Q: The target is an N-formylglutamate amidohydrolase from Gammaproteobacteria: RLPDFNLGTNAGASCDPALAARLEAVCAAAEGYSHVLNGRFKGGHITRHYGQPEQHVHAVQLELAQCTYMDEQAPFAYRADLAEATRAVIRELLESLLAWGRERYA

The starting design is a 63-residue minibinder: MIRLIIERDDEKKTFRIDMILPADPDDPIPDDAVDRLLDAIEDVMEKGTRKTITFSENGSSEN

The two are predicted to dock like this:
């Protein structure tokens, strides 16, 4: 089964390692969800193309397993209560990303 | 600024958010960026359309 949250950093090449660590800590604190950093998904074209931390462009991909917020079997129902819970974790990820950027580049 | 590329892939059974932070001290991120990004994420989660969103002091866009 896919992890609930997969963070991809192109094996560490697409962003500052401190940023990756902060985002992984958010996922680790999210009770009830599994996570991985650079598991089977290390990031796609976007992390390879845009992630140039030496030029101050940081890219991180999140792959969320669809079953965290909708049925994976017919009729593939969207589960609003589950989606709201996953968005709460995603909010923490976004807030940590922006806070890191403000701290690093203030 | 911050840029998100958001896509629901029903065949792979995944939801993808590419978070791109091009750090620019002359283009800070608006205070309401997180709320607006989450609105877009919710829309893609529910409707399955792909969106690219950029937030910056110079302007914000969504498509």
């Amino acid at each position: 089964r896919l992890p609930d949250f997969n963070l991809g950093t192109n094996a560490g090449a697409s962003c500052d390692p401190a940023l990756a660590a902060r985002l992984e800590a958010v996922c680790a604190a999210a009770e009830g969800y599994s996570h991985v950093l650079n598991g089977r998904f290390k990031g796609g074209h976007i992390t390879r193309h845009y992630g140039q931390p030496e030029q101050h462009v940081h890219a991180v991909q999140l792959e969320l397993a669809q079953c965290t917020y909708m049925d994976e079997q017919a009729p593939f129902a969207y589960r609003a209560d589950l989606a709201e819970a996953t968005r709460a974790v995603i909010r923490e990820l976004l807030e940590s990303l922006l806070a890191w950027g403000r701290e690093r580049y203030a | 600024m911050i840029r998100l590329i958001i896509e629901r892939d029903d065949e792979k059974k995944t939801f993808r958010i590419d978070m791109i932070l091009p750090a620019d001290p002359d283009d800070p991120i608006p205070d309401d960026a997180v709320d607006r990004l989450l609105d877009a994420i919710e829309d893609v989660m529910e409707k399955g359309t792909r969106k690219t969103i950029t937030f910056s002091e110079n302007g914000s866009s969504e498509n």

How does it sit?

A: Its second strand pairs backbone to backbone with the target between His56 and Gln66, while its helix lies against target Arg87, Ile90, Arg91 and Leu94. All structures and outcomes here are computed, with no measurements behind them.

Q: In the first round, does R8I+L21I+P30Y make it a weaker binder?

A: Yes, predicted binding is weaker. On the pairing strand, binder Ile21 keeps the backbone bond to target His58 but trades Trp100 for His58 and Leu97. Binder position 8 leaves target Met70, and position 30 stays peripheral. Isoleucine's early branch may fit poorly at 21.

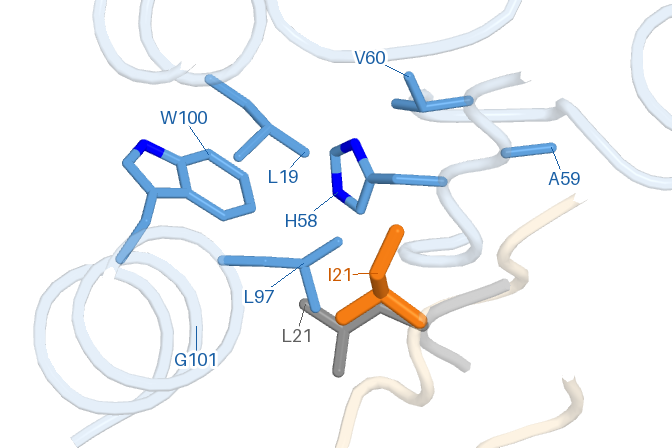
L21I near target His58, Leu97 and Trp100, with the old side chain gray, the new one orange and target residues blue. Throughout, dashed lines are the polar contacts of just the one model drawn; the text counts only contacts that most of the models share.

Q: After A23I+L37S, does the binder attach better?

A: Yes, it is predicted to attach better, and this becomes the running best. In the binder's loop, Ile23 keeps alanine's backbone bond to target His56 and reaches His58, Gly101 and Arg104, plausibly filling spare room. Helix position 37 only grazes target Leu94 either way.

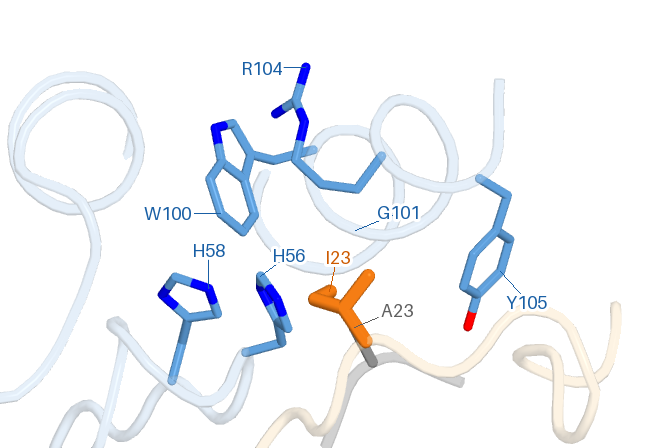
A23I among target His56, His58, Gly101, Arg104 and Tyr105.

Q: Would K13R+F15L+N58D bind any differently from the running best?

A: Yes, more weakly in the prediction. Binder Arg13 bonds to the backbone of target Gln66, where lysine rested against that residue. Binder Leu15 keeps phenylalanine's partners, and position 58 stays off the interface. These contacts offer no clear cause.

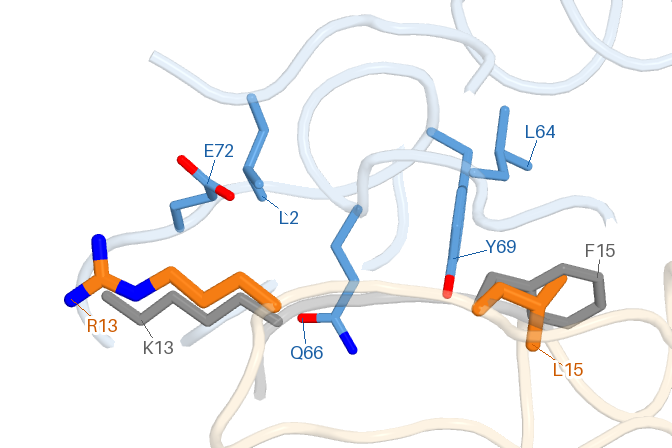
F15L and K13R near target Leu64, Gln66 and Tyr69.

Q: Suppose D24E+E42L were present. Would the binder be poorer?

A: Yes, it is expected to be poorer. On the binder's helix, Leu42 still touches target Arg87 but cannot form glutamate's salt bridge. Binder position 24 drifts from target Tyr105, and neighbouring Ile23 loses some packing. Either site could be responsible.

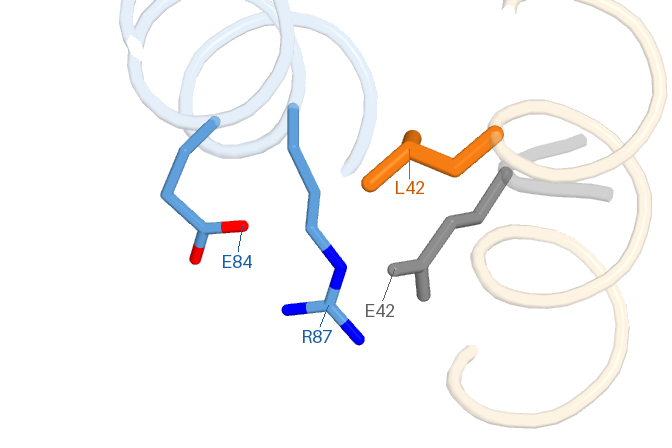
E42L beside target Glu84 and Arg87.

Q: Is I20Q+P25D+P28Q an upgrade?

A: No, a predicted downgrade. Binder Gln20 retains target Ile46 and Tyr50, but both loop prolines give way to residues that miss target Tyr105. Proline restricts the backbone, so the loop may become less well positioned.

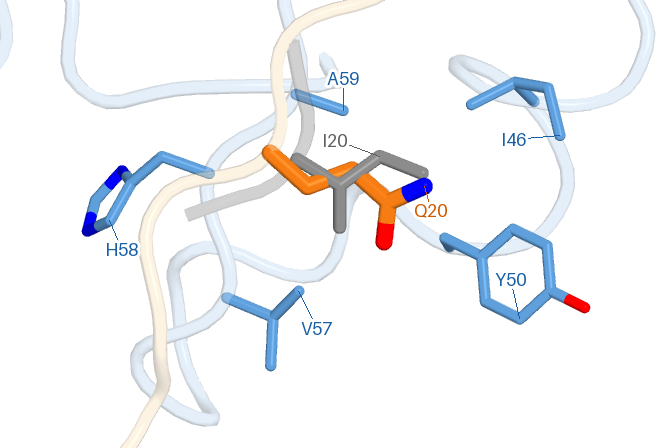
I20Q near target Ile46 and Tyr50.

Q: Does I2L+D18V weaken binding?

A: No, modelled binding is stronger, and both replacements carry forward. Binder Val18 exchanges aspartate's hydrogen bond to target Gln61 for packing and still meets Ile46, while binder Arg16 gains a salt bridge to target Glu63. Valine favors strands and probably suits that nonpolar neighbour better than a charge does. Binder position 2 keeps target Leu98.

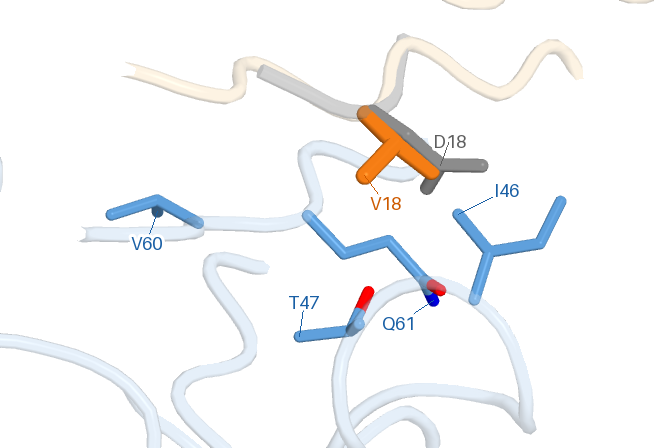
D18V near target Ile46, Thr47 and Gln61.

Q: With R3M+E42D, does it attach better?

A: No, less well, by prediction. Binder Met3 settles against target Tyr50, and Asp42 preserves the bridge to target Arg87. However, binder Ile41 and Met45 lose that arginine, so the shorter acid may disturb helix packing.

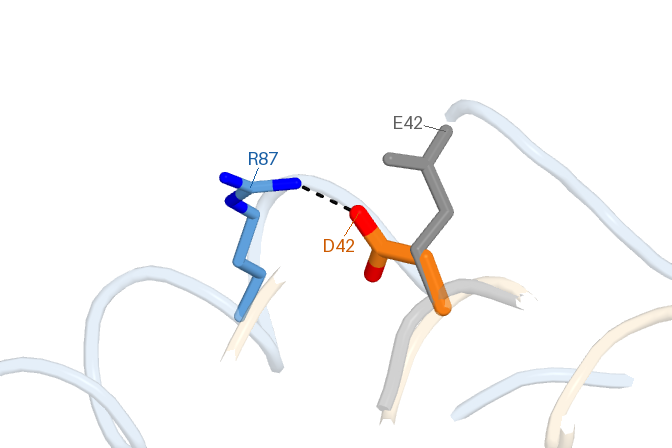
E42D beside target Arg87.

Q: Would I20R+L21P+E46D change binding?

A: Yes, computed binding weakens. Binder Pro21 has no amide hydrogen, and the backbone bond to target His58 disappears, probably fraying the strand pairing. Binder Arg20 also leaves target Tyr50 for Ala59, while Asp46 stays on target Tyr78.

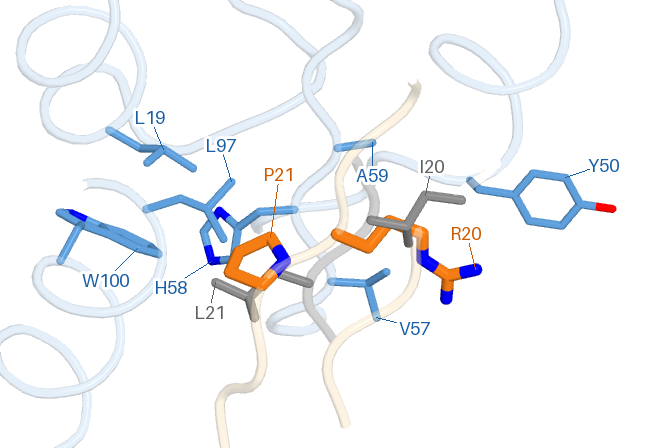
L21P and I20R near target Tyr50, His58, Ala59 and Trp100.

Q: Suppose it carried F15Y+R16M+S37D. Would it be poorer?

A: Yes, far poorer in the prediction. Binder Met16 forfeits the salt bridge to target Glu63. Binder Tyr15 keeps its contacts but brings a hydroxyl toward target Leu64 and Tyr69, and Asp37 puts a charge near target Leu94. Each could contribute.

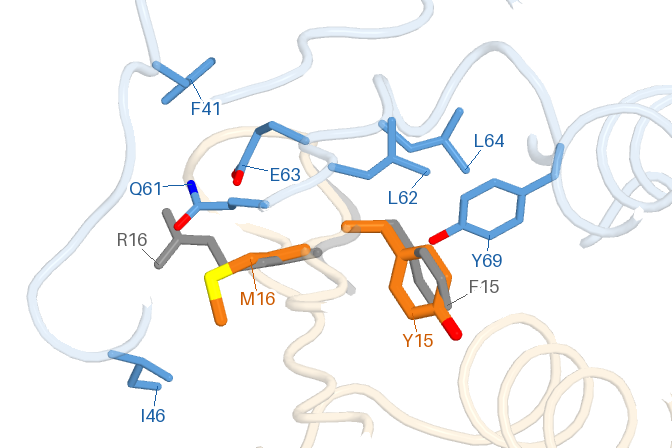
F15Y and R16M near target Glu63, Leu64 and Tyr69.

Q: Is I17V+M19L+I20V an upgrade over the running best?

A: No, a modelled downgrade. The strand's backbone bonds at 17 and 19 survive, but binder Val17 loses packing against target Leu62 and Ile90, and Leu19 against target Val60 and Leu94. Binder Val20 keeps target Tyr50. The shorter side chains seem to underfill this hydrophobic surface.

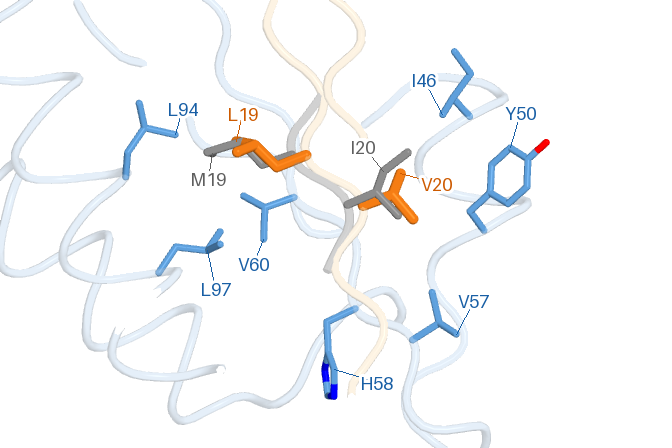
M19L and I20V near target Tyr50, Val60, Leu94 and Leu97.

Q: Does D10N+I29V make it a weaker binder?

A: No, predicted binding is about unchanged, so neither loop replacement is kept. Binder Asn10 adds a hydrogen bond to target Gln66, and Val29 still reaches target Leu98. A loop hydrogen bond may gain little when water competes for it.

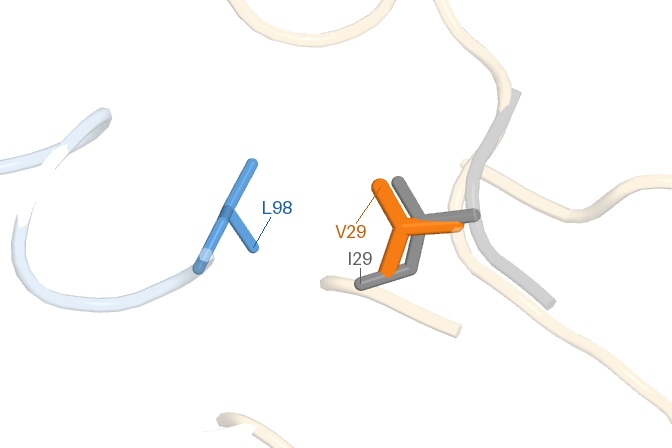
I29V beside target Leu98.

Q: After R16H+V34Y, does it attach better?

A: No, it is expected to attach less well. On the binder's helix, Tyr34 adds target Leu98 and a hydrogen bond to Glu95. But binder His16 lacks the bridge to target Glu63, and binder Thr14 loses its bond there too, which may outweigh those gains.

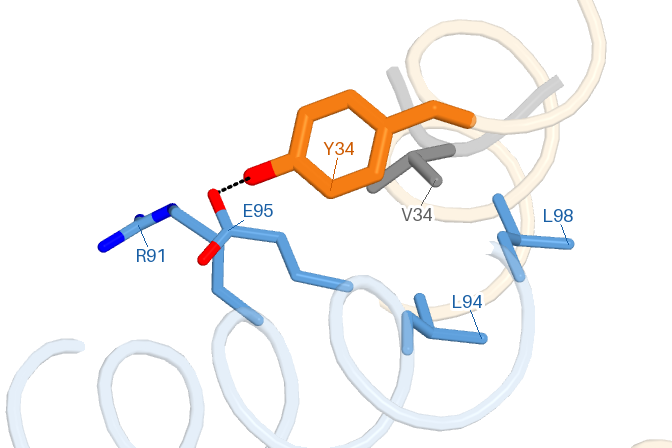
V34Y among target Arg91, Leu94, Glu95 and Leu98.

Q: Would R8M+F15H+M45L bind any differently?

A: Yes, far more weakly, as modelled. Binder His15 hydrogen-bonds to target Tyr69 but stops packing against Leu64. Binder Leu45 gains target Leu64 while losing Tyr78, Ala83 and Arg87, and Met8 leaves the interface. Thinner nonpolar packing around this patch is a plausible cause.

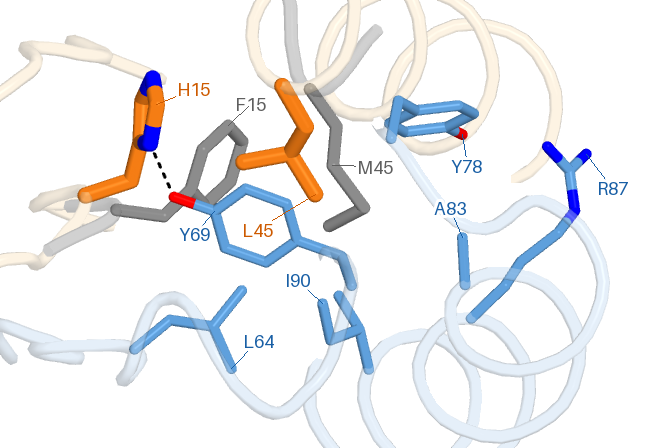
M45L and F15H near target Leu64, Tyr69, Tyr78 and Arg87.

Q: Suppose just K13R+F15L were added. Would the binder be poorer?

A: No, it is predicted to be about as good, and the running best stands. Binder Arg13 keeps the backbone bond to target Gln66 and reaches Phe76, while Leu15 holds target Leu64 and Tyr69. An aromatic ring appears dispensable here. The background has changed since round three, so that loss cannot simply be assigned to N58D.

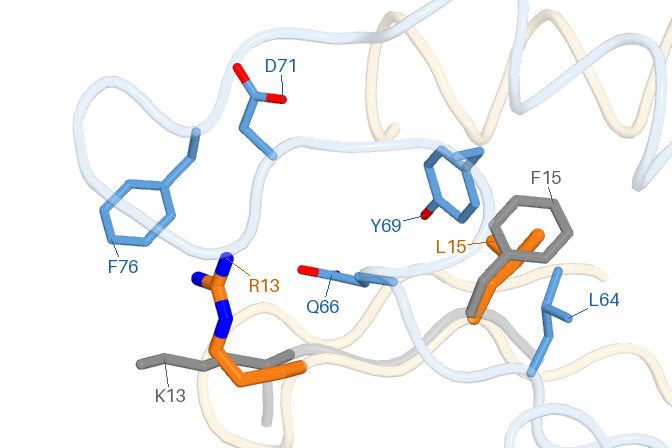
K13R and F15L near target Leu64, Gln66, Tyr69 and Phe76.

Q: Is K13R+F15L+E42M an upgrade?

A: No, a sideways move in the prediction, and it is not kept. Binder Arg13 and Leu15 maintain the strand pairing, while Met42 gives up the salt bridge and lies against target Ala83 and Arg87. Comparison with the previous round suggests that this bridge is optional, perhaps because methionine's packing compensates.

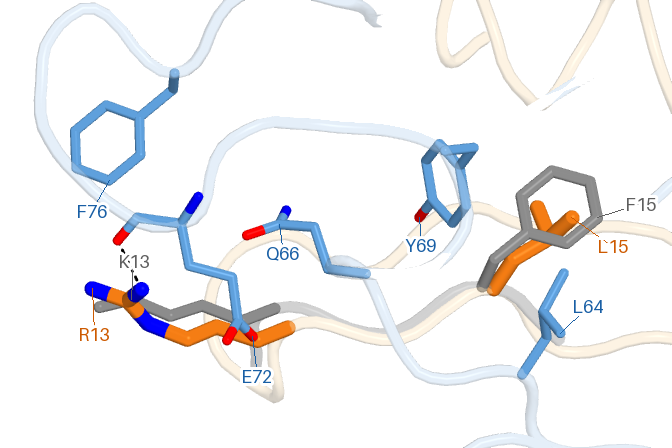
K13R and F15L near target Leu64, Gln66, Tyr69 and Glu72.

Q: Does K12L+F15L+E46K weaken binding?

A: No, predicted binding is stronger, making this the running best. Binder Leu12 brushes target Leu2, Arg40, Phe41 and Glu63 from a loop where lysine had no lasting contact. Binder Leu15 keeps its partners, and Lys46 stays against target Tyr78 despite the reversed charge. Added nonpolar surface at 12 may help, though such light contacts hardly settle it.

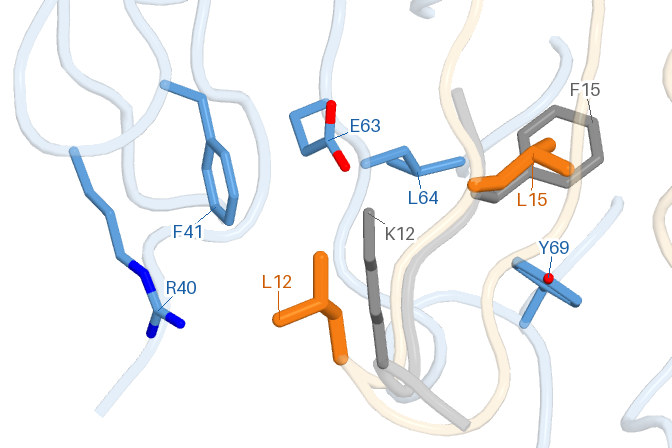
F15L and K12L near target Arg40, Phe41, Leu64 and Tyr69.

Q: Which design is best overall?

A: The one carrying I2L+K12L+F15L+D18V+A23I+L37S+E46K, predicted to bind far better than the start: MLRLIIERDDELKTLRIVMILPIDPDDPIPDDAVDRSLDAIEDVMKKGTRKTITFSENGSSEN

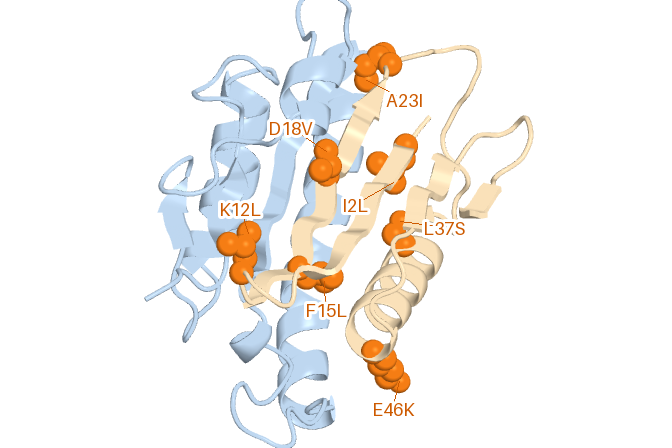
The whole complex, with the target pale blue, the binder pale orange and side chains that differ from the start as orange spheres.

Q: What does this target want from a binder?

A: The predictions favor an unbroken pairing strand, with binder positions 13, 15, 17, 19, 21 and 23 bonding to the target's backbone. They favor nonpolar side chains along it: leucine or phenylalanine at 15, valine at 18, methionine at 19, leucine at 21, and isoleucine at 17, 20 and 23. Binder Arg16 supplies a charge opposite target Glu63.

On the binder's helix, Val34, Leu38, Ile41 and Met45 provide packing, while acids face target Arg87 and Arg91, though the one at 42 appears replaceable.

The predictions disfavor proline at 21, polar rings at 15, losing arginine at 16, shortening 17 and 19, and removing the loop prolines at 25 and 28. Because these replacements come in groups, each single-position preference remains an inference.